The target is poly(A) polymerase from Lachnospiraceae, possibly a single domain of it.

Target sequence (its residues carry no prefix): MKLKKGVDIMEFIKGIKTCKGDVFFESPEDKIDLKSALSQYVFISILSNKKLMESGGIHCENPEDFRNLEAYLE

Starting antibody Fv (H: marks the heavy chain and L: the light, each numbered sequentially): VH: QVQLQQSGAELARPGASVKLSCKATGYSSLLDVSQWVKQRPGQGMEWIGAIDPEDGNTRYTQKFKGKATLTADKSSSTAFMQLRSLASEDSAVYYCARFGIDYKHHLGFYWGQGTTLTVSS VL: QAVVTQESALTTSPGETVTLTCRSSTGAVGRFRGYNWVQEKPDHLFTGLIGGNNNRQPGVPARFSGSLIGDKAALTITGAQTEDEAIYFCALIYKDLEVFGGGTKLTVL

The two are predicted to dock like this:
Amino acid sequence: MKLKKGVDIMEFIKGIKTCKGDVFFESPEDKIDLKSALSQYVFISILSNKKLMESGGIHCENPEDFRNLEAYLE
Amino acid sequence: QVQLQQSGAELARPGASVKLSCKATGYSSLLDVSQWVKQRPGQGMEWIGAIDPEDGNTRYTQKFKGKATLTADKSSSTAFMQLRSLASEDSAVYYCARFGIDYKHHLGFYWGQGTTLTVSS
Amino acid sequence: QAVVTQESALTTSPGETVTLTCRSSTGAVGRFRGYNWVQEKPDHLFTGLIGGNNNRQPGVPARFSGSLIGDKAALTITGAQTEDEAIYFCALIYKDLEVFGGGTKLTVL
Repeated sequence: MKLKKGVDIMEFIKGIKTCKGDVFFESPEDKIDLKSALSQYVFISILSNKKLMESGGIHCENPEDFRNLEAYLE
Repeated sequence: QVQLQQSGAELARPGASVKLSCKATGYSSLLDVSQWVKQRPGQGMEWIGAIDPEDGNTRYTQKFKGKATLTADKSSSTAFMQLRSLASEDSAVYYCARFGIDYKHHLGFYWGQGTTLTVSS
Repeated sequence: QAVVTQESALTTSPGETVTLTCRSSTGAVGRFRGYNWVQEKPDHLFTGLIGGNNNRQPGVPARFSGSLIGDKAALTITGAQTEDEAIYFCALIYKDLEVFGGGTKLTVL
């Protein structure tokens, strides 16, 4: 799943905080834990890097959490 | 201009506790993570931990678990660090640092002036 | 536990380009690491230079830039100036922890 263009990033972060399981921004080589404050800082710092953002996607360990995030994903 | 103002120097006895503060002024952020760092004379910098004031979630370097407790008051833009069971090795300068993102998505990374803690027997 | 290593000291001259490096004992696995570069001037005056992933802080001169090179974070000063003489700390952010290096003393002669 990919983050929609033009999404309100702070609303997305708030949505992640309502998730019950872990949520990652994940590529084949690495991942960022989106539920942790310092990792959120790293994630937000790369948002303008189109190549890095295309290299990964959003992954929910608990499938039910996708319902909380559907509005932000495509 | 953004300023982080830390509380004044502390003198404490072994076994006591102290609560240090760090207040932000001139600062507007959508994400505001407060961090604490220890610097001893002749030593490098040791990261203590961080707190997200929005939900109170904390992270600590293992060495500081049980020693430090981070809290924050969102309404006053103030972060706190309590150090318990003080010993001579806790004598240091303690810095707060903050990084966050403003409404224009600019990253901010700011440091306080430091608070000197002296633990004397 | 991760150990972050920096050059202890570097010397440069006004107008020269100098690169400071920052290596983690755990290595780097791609571009999802964050890093901070902080300048310490006399009387414990700390200034954040680079935050997160190559994000220069407001008011920081454009001669400062950050990058990731293999398993290292790098701070480059393009056209160093005498006022850039300072101690430079890096801190790597990985898995929601931050680890500081020992600092690099930069002398500009």

All structures and outcomes here are computed predictions, and no binding has been measured.

## Trial 1

H:E54D + L:I93V shortens two side chains. H:Glu54 in CDR-H2 grazes Lys17, and L:Ile93 in CDR-L3 packs against Leu38, Tyr41 and Val42 on a target helix. Status of the pair: predicted affinity is retained, so the starting design remains the parent, the best design so far. H:Asp54 forms a salt bridge with Lys17, while L:Val93 only brushes the helix. The gain and loss may cancel.

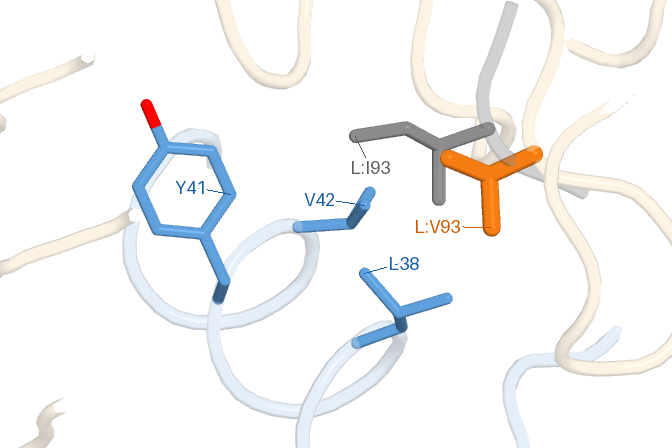
L:I93V beside Leu38, Tyr41 and Val42, with the old side chain gray, the new one orange and target residues blue. Dashes in these pictures mark polar contacts in a single prediction; only those that persist from model to model count as bonds in the text.

## Trial 2

In H:L107Q + L:F32R, the outgoing H:Leu107 of CDR-H3 rests on Tyr41 and Ser45. L:Phe32 of CDR-L1 lies against Phe25, Ser27, Asp30, Lys31 and Ile32 on the target's strands, plus Ile46. If these replacements are made, predicted binding is poorer. H:Gln107 keeps Tyr41, but L:Arg32 has only a salt bridge to Asp30, probably too little to repay the ring's broad packing.

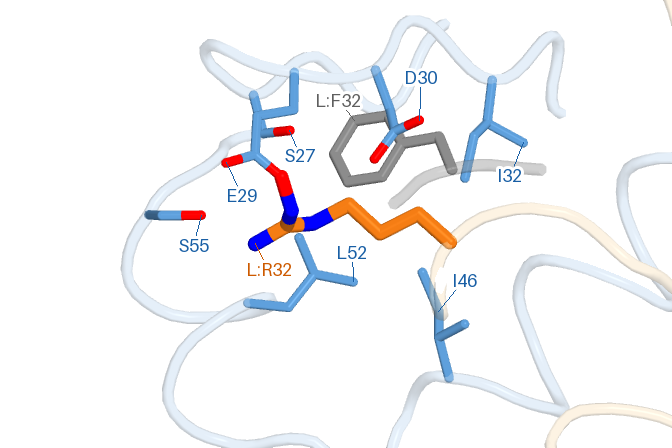
L:F32R with Ser27, Asp30, Ile32, Ile46 and Leu52.

## Trial 3

H:I101L + L:D96G alters both CDR3 loops. H:Ile101 packs on Ile44, and L:Asp96 hydrogen-bonds to Ser36 and the Leu38 backbone. The pair appears to have no real effect on predicted binding. H:Leu101 preserves the hydrophobic contact, and the L:Gly96 backbone bonds to Ser39, which may make up for the missing carboxylate.

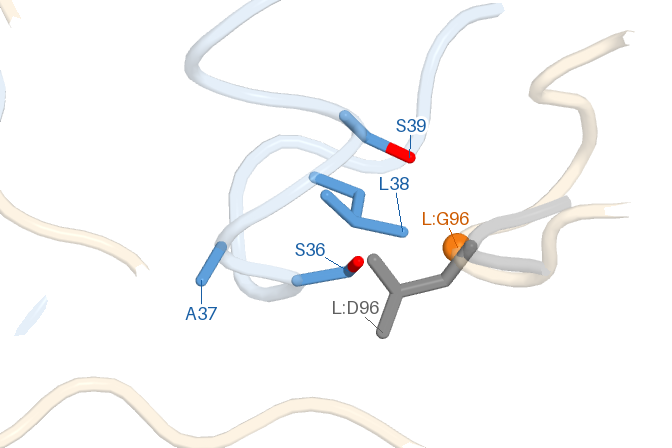
L:D96G with Ser36, Ala37, Leu38 and Ser39.

## Trial 4

H:L31E + L:Y94L replaces two peripheral residues. H:Leu31 in CDR-H1 skims Met10, Gln40, Tyr41 and Ile44, and L:Tyr94 in CDR-L3 skims Asp30. As for this pair, the binder is predicted to bind about as well as before. H:Glu31 packs on Met10 and pairs with Lys17, while L:Leu94 has no stable contact. Again a new salt bridge to Lys17 brings no net gain.

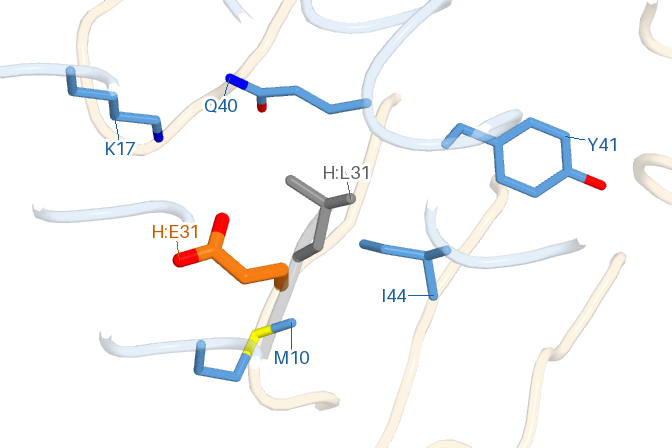
H:L31E with Met10, Lys17, Gln40, Tyr41 and Ile44.

## Trial 5

L:G52V + L:Y94T changes L:Gly52 of CDR-L2, whose backbone hydrogen-bonds to Tyr41, and L:Tyr94, lightly touching Asp30. Status of these replacements: computed affinity is about the same as the parent's. L:Val52 packs on Tyr41 instead of bonding to it, and L:Thr94 grazes Ser39. Extra heavy-chain contacts with the helix may offset L:Phe32 losing Phe25 and Ser27.

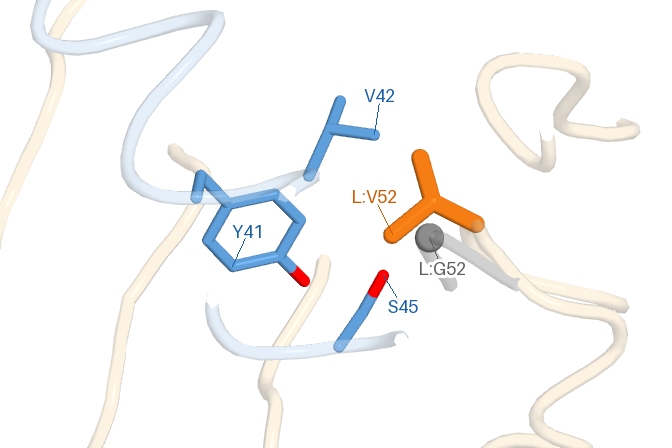
L:G52V with Tyr41, Val42 and Ser45.

## Trial 6

H:V33P + L:D96Y acts at the start of the helix, where H:Val33 of CDR-H1 packs on Ala37 and L:Asp96 bonds to Ser36 and Leu38. If both are made, binding is expected to be far poorer. The complex can no longer be modelled with confidence, leaving no contacts to interpret. Proline may distort the loop, or tyrosine may crowd the helix.

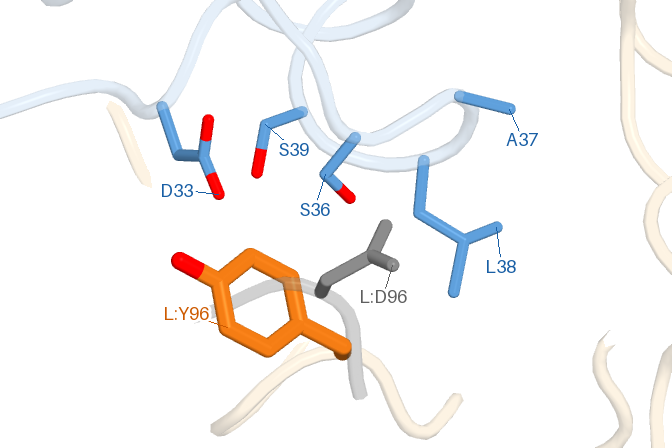
L:D96Y with Asp33, Ser36, Ala37, Leu38 and Ser39.

## Trial 7

L:F32L + L:I93V trims L:Phe32 on the strands and L:Ile93 on Leu38, Tyr41 and Val42. The pair appears to leave predicted binding about unchanged. L:Leu32 still covers Phe25, Asp30, Lys31 and Ile32, and L:Val93 holds Leu38. A sizeable aliphatic side chain can evidently stand in for the ring.

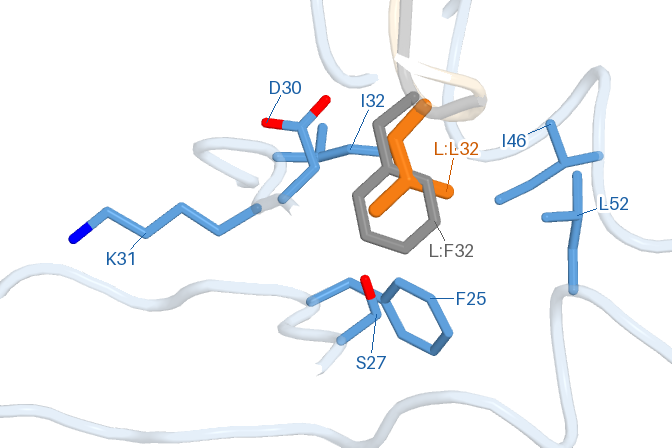
L:F32L with Phe25, Asp30, Lys31, Ile32 and Ile46.

## Trial 8

L:F32Y + L:D96F adds a hydroxyl to the ring lying on the strands and puts a ring in place of the aspartate bonded to Ser36 and Leu38. As for this combination, the binder ends up binding worse in the prediction. The pose shifts, and L:Phe96 packs on Leu38 while L:Tyr32 has no lasting contact. Either a poorly accommodated hydroxyl or bulk at L:96 could displace the binder.

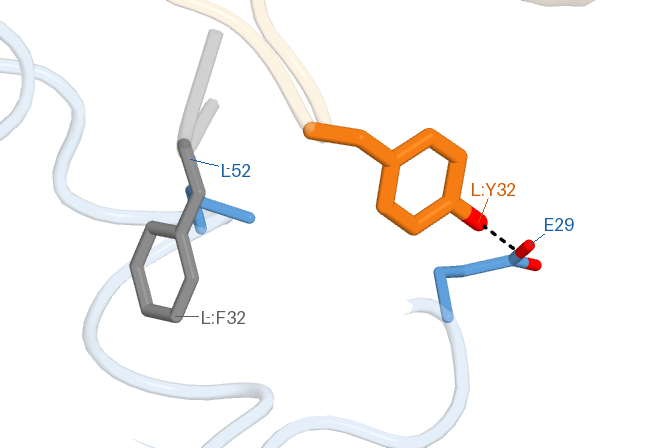
L:F32Y near Glu29 and Leu52, with the old binder laid onto the new pose.

## Trial 9

H:I101R + L:G51R puts arginines at H:Ile101, which packs on Ile44, and the framework residue L:Gly51, which grazes Tyr41. Status of the pair: predicted affinity is diminished. The binder shifts, with H:Arg101 reaching Met10 and a salt bridge to Asp8, and L:Arg51 only brushing Tyr41 and Ser45. H:Phe99 loses Leu38 and H:Leu107 loses Tyr41. Long, charged side chains probably fit poorly against this hydrophobic helix face.

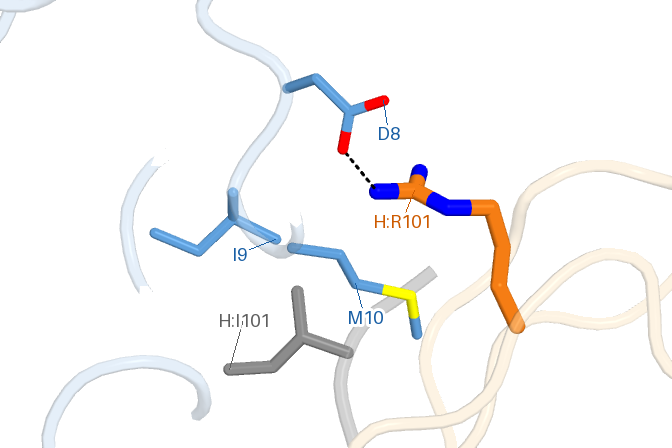
H:I101R near Asp8, Ile9 and Met10, with the old binder laid onto the new pose.

## Trial 10

H:L107P + L:F32V replaces the leucine on Tyr41 and Ser45 and the phenylalanine on the strands. If this is done, modelled binding is poorer. H:Pro107 makes no steady contact, and L:Val32 merely grazes Leu52. Valine is probably too short to cover the surface that phenylalanine and leucine reach.

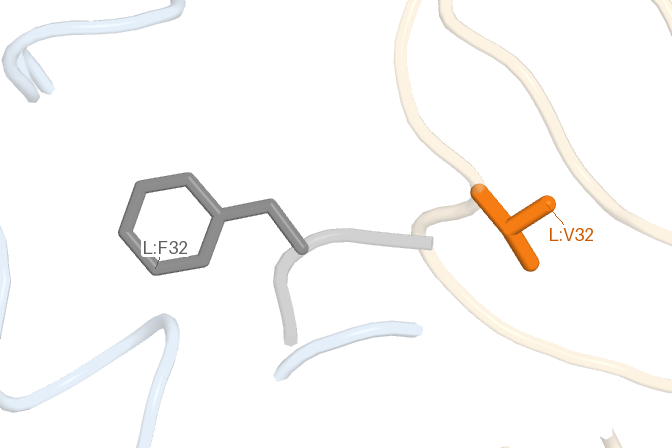
L:F32V with the old binder laid onto the new pose and no target residue near enough to draw.

## Trial 11

H:I101V + L107P, both in the heavy chain's CDR3, changes H:Ile101 on Ile44 and H:Leu107 on Tyr41 and Ser45. The pair appears to improve predicted binding, and this design becomes the parent. H:Val101 keeps Ile44 and H:Pro107 packs on Tyr41, while L:Arg31 gains Asp30 and L:Lys95 gains Asp33 and Ser36. Proline may stiffen the loop, though neither replacement is tested alone. Its presence here suggests that L:F32V was the main liability in trial 10.

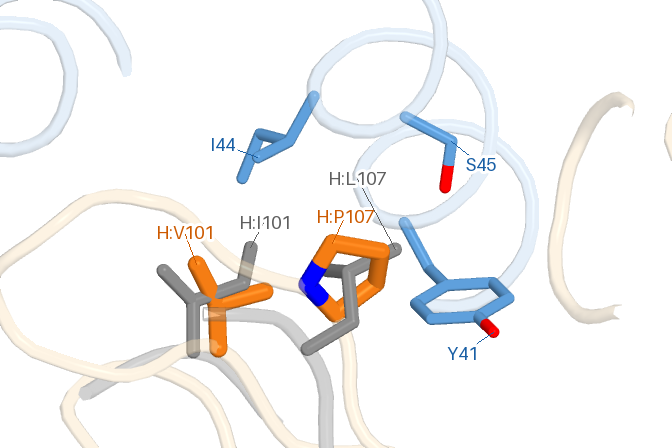
H:L107P + H:I101V with Tyr41, Ile44 and Ser45.

## Trial 12

L:G30I + L:F32N changes CDR-L1, where L:Gly30 grazes Asp30 and L:Phe32 now covers Phe25, Glu26, Ser27, Asp30, Lys31, Ile32 and Leu52. As for these replacements, the binder is predicted to bind far worse. L:Ile30 finds no stable partner, and L:Asn32 only bonds to the Asp33 backbone. A small amide likely cannot replace the ring's packing, and losing glycine may also reshape the loop.

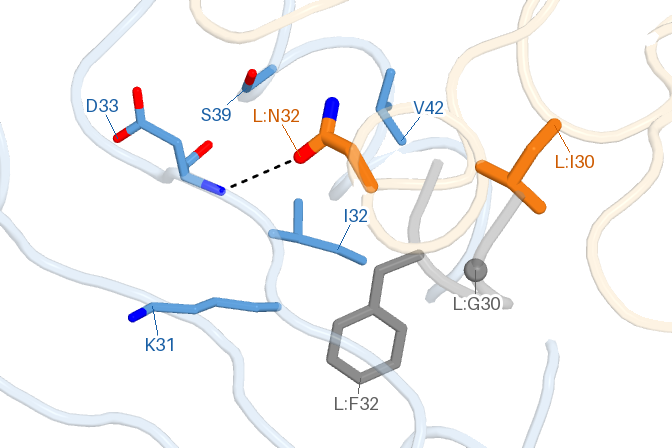
L:F32N + L:G30I near Lys31, Ile32 and Asp33, with the old binder laid onto the new pose.

## Trial 13

H:Q35V + L:I93L replaces H:Gln35 of CDR-H1, just touching Leu38, and L:Ile93, packed on Leu38, Tyr41 and Val42. Status of the pair: computed affinity is diminished versus the parent. H:Val35 still grazes Leu38, but L:Leu93 misses Tyr41, and L:Lys95 loses Asp33 and Ser36. Since valine is tolerated at L:93, beta branching may matter there, although H:Q35V could be responsible.

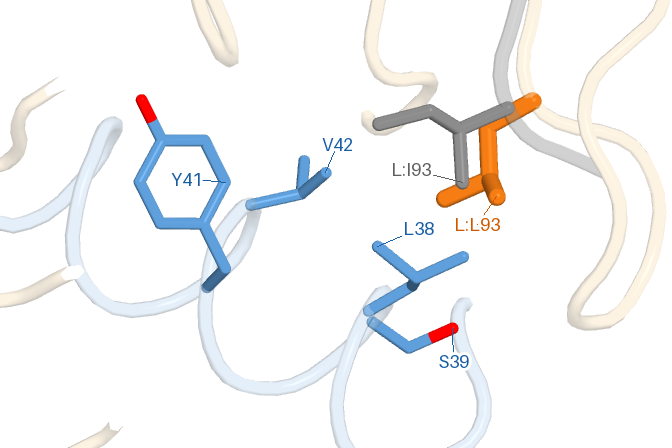
L:I93L with Leu38, Ser39, Tyr41 and Val42.

## Trial 14

L:G52D + L:N55G alters CDR-L2, where the L:Gly52 backbone bonds to Tyr41 and L:Asn55 bonds to the Ser45 backbone. If both are made, predicted binding is far poorer. Both bonds vanish: L:Asp52 only skims Tyr41, Val42 and Ser45, and L:Gly55 has no steady contact. Valine at L:52 was tolerated, so an unpaired charge against the helix is a likelier problem than size.

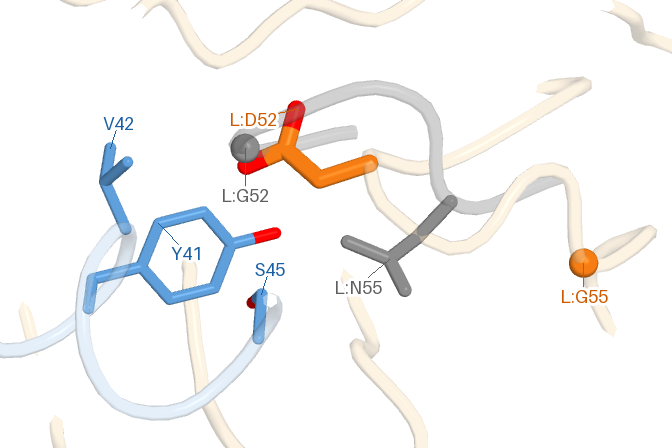
L:G52D + L:N55G with Tyr41, Val42 and Ser45.

## Trial 15

H:V33M + L:N36Y enlarges H:Val33, packed on Ala37, and L:Asn36 of CDR-L1, grazing Tyr41. The pair appears to impair predicted binding severely. No reliable binding mode emerges, so contacts cannot explain the result. One or both side chains may be too large for the space around the helix.

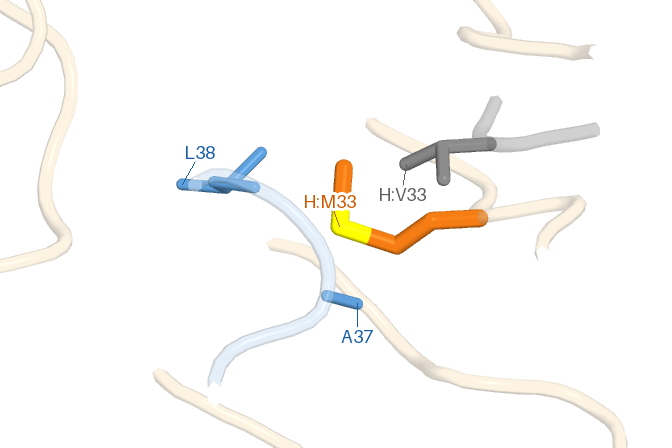
H:V33M with Ala37 and Leu38.

## Trial 16

L:G34W + L:I93L changes L:Gly34 of CDR-L1, lightly touching Val42, and L:Ile93 on Leu38, Tyr41 and Val42. As for this pair, the binder ends up with far worse predicted binding. L:Trp34 packs on Val42, but L:Leu93 keeps only Leu38 and L:Gly52 loses its bond to Tyr41. The indole may wedge its neighbors off the helix, adding to any cost of the leucine.

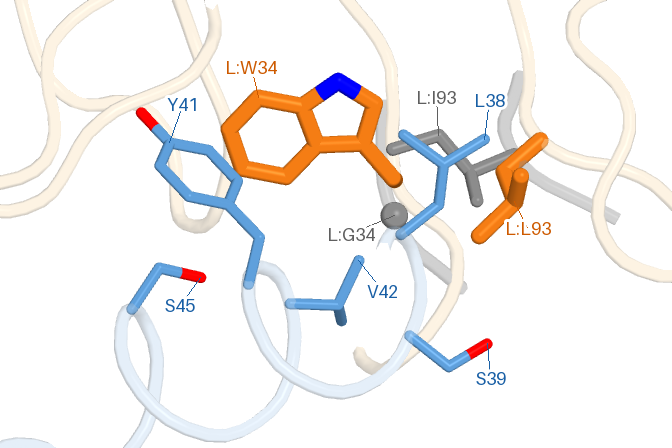
L:I93L + L:G34W with Leu38, Tyr41, Val42 and Ser45.

## Trial 17

H:F109Y + L:G34S adds hydroxyls at H:Phe109 of CDR-H3, grazing Tyr41, and L:Gly34, grazing Val42. Status of these replacements: predicted affinity is improved, and this design becomes the parent. L:Ser34 packs on Tyr41 and Val42 and hydrogen-bonds to Ser45, and L:Asn36 now bonds to Tyr41, though the H:Asp52 salt bridge to Lys17 and the L:Asn55 bond are lost. H:Tyr109 has no steady contact. Serine seems to fill a small gap, but an indirect contribution from the tyrosine cannot be excluded.

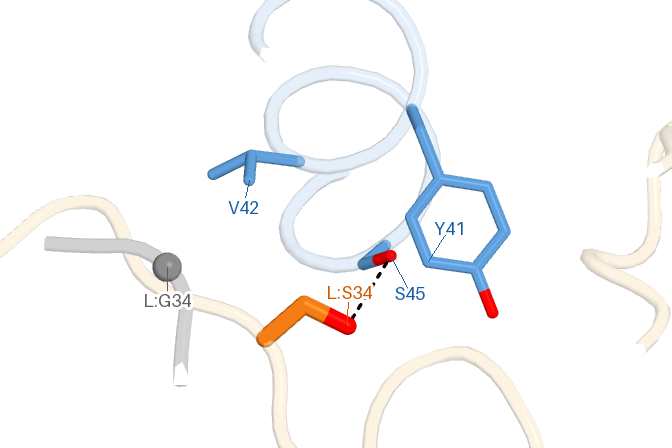
L:G34S with Tyr41, Val42 and Ser45.

## Trial 18

L:G30Y + L:K95R replaces L:Gly30, which skims Ser27, Glu29, Asp30 and Leu52, and L:Lys95 of CDR-L3, which now forms a salt bridge with Asp30 and bonds to the Lys31 backbone. If these are made, binding is expected to be far poorer. L:Tyr30 only brushes Asp30, L:Arg95 has no stable contact, and L:Tyr94 loses its bond to Asp30. Arginine keeps the charge but perhaps not the geometry, and bulk at L:30 may disturb the loop.

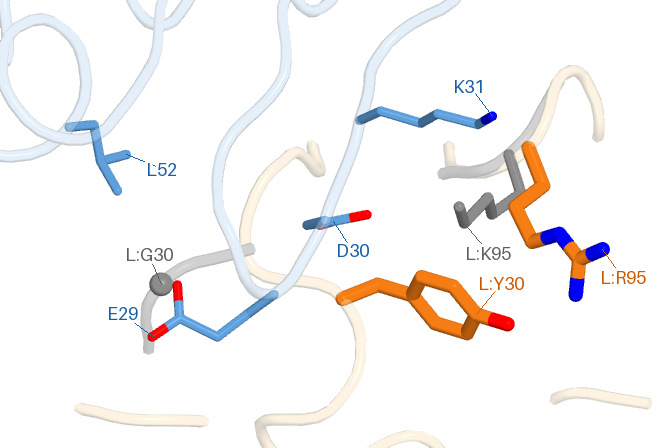
L:K95R + L:G30Y with Glu29, Asp30, Lys31 and Leu52.

## The resulting design

The best design comes from trial 17 and carries H:I101V + H:L107P + H:F109Y + L:G34S. It is predicted to bind far better than the start, with a confidently modelled interface.

Final sequence: VH: QVQLQQSGAELARPGASVKLSCKATGYSSLLDVSQWVKQRPGQGMEWIGAIDPEDGNTRYTQKFKGKATLTADKSSSTAFMQLRSLASEDSAVYYCARFGVDYKHHPGYYWGQGTTLTVSS VL: QAVVTQESALTTSPGETVTLTCRSSTGAVGRFRSYNWVQEKPDHLFTGLIGGNNNRQPGVPARFSGSLIGDKAALTITGAQTEDEAIYFCALIYKDLEVFGGGTKLTVL

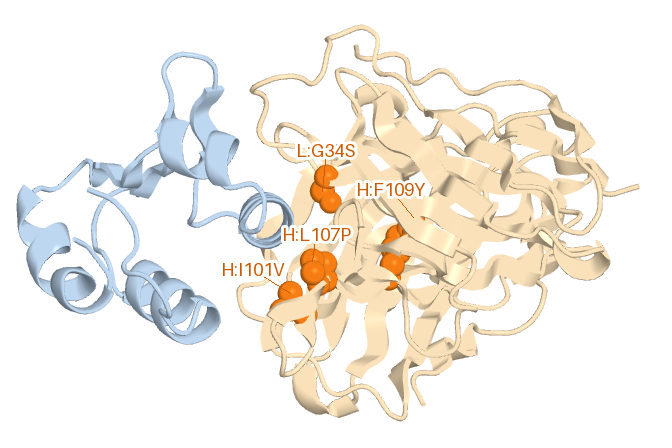
The whole final complex, with the target pale blue, the binder pale orange and side chains that differ from the start as orange spheres.

## What the target wants

The predictions favor a close, largely hydrophobic fit around the helix from Ala37 to Ser45. H:Val33, H:Trp47 and H:Phe99 surround Leu38, while H:Phe99, H:Pro107 and L:Ile93 pack on Tyr41. Ile44 takes an aliphatic residue at H:101, and L:93 does best with isoleucine or valine. Small polar residues complete the fit, with L:Ser34 bonding to Ser45, and L:Asn36 and the L:Gly52 backbone to Tyr41.

On the strands, the predictions favor a large nonpolar side chain at L:32, phenylalanine or leucine, with L:Lys95 and L:Tyr94 engaging Asp30 and glycine kept at L:30. Salt bridges to Lys17 appear dispensable.

Replacements always come in pairs, so individual blame is tentative. The predictions nonetheless argue against polar or short residues at L:32, charges at H:101, L:51 or L:52, changes to H:Val33, leucine at L:93, and bulky rings at L:30, L:34, L:36 or L:96.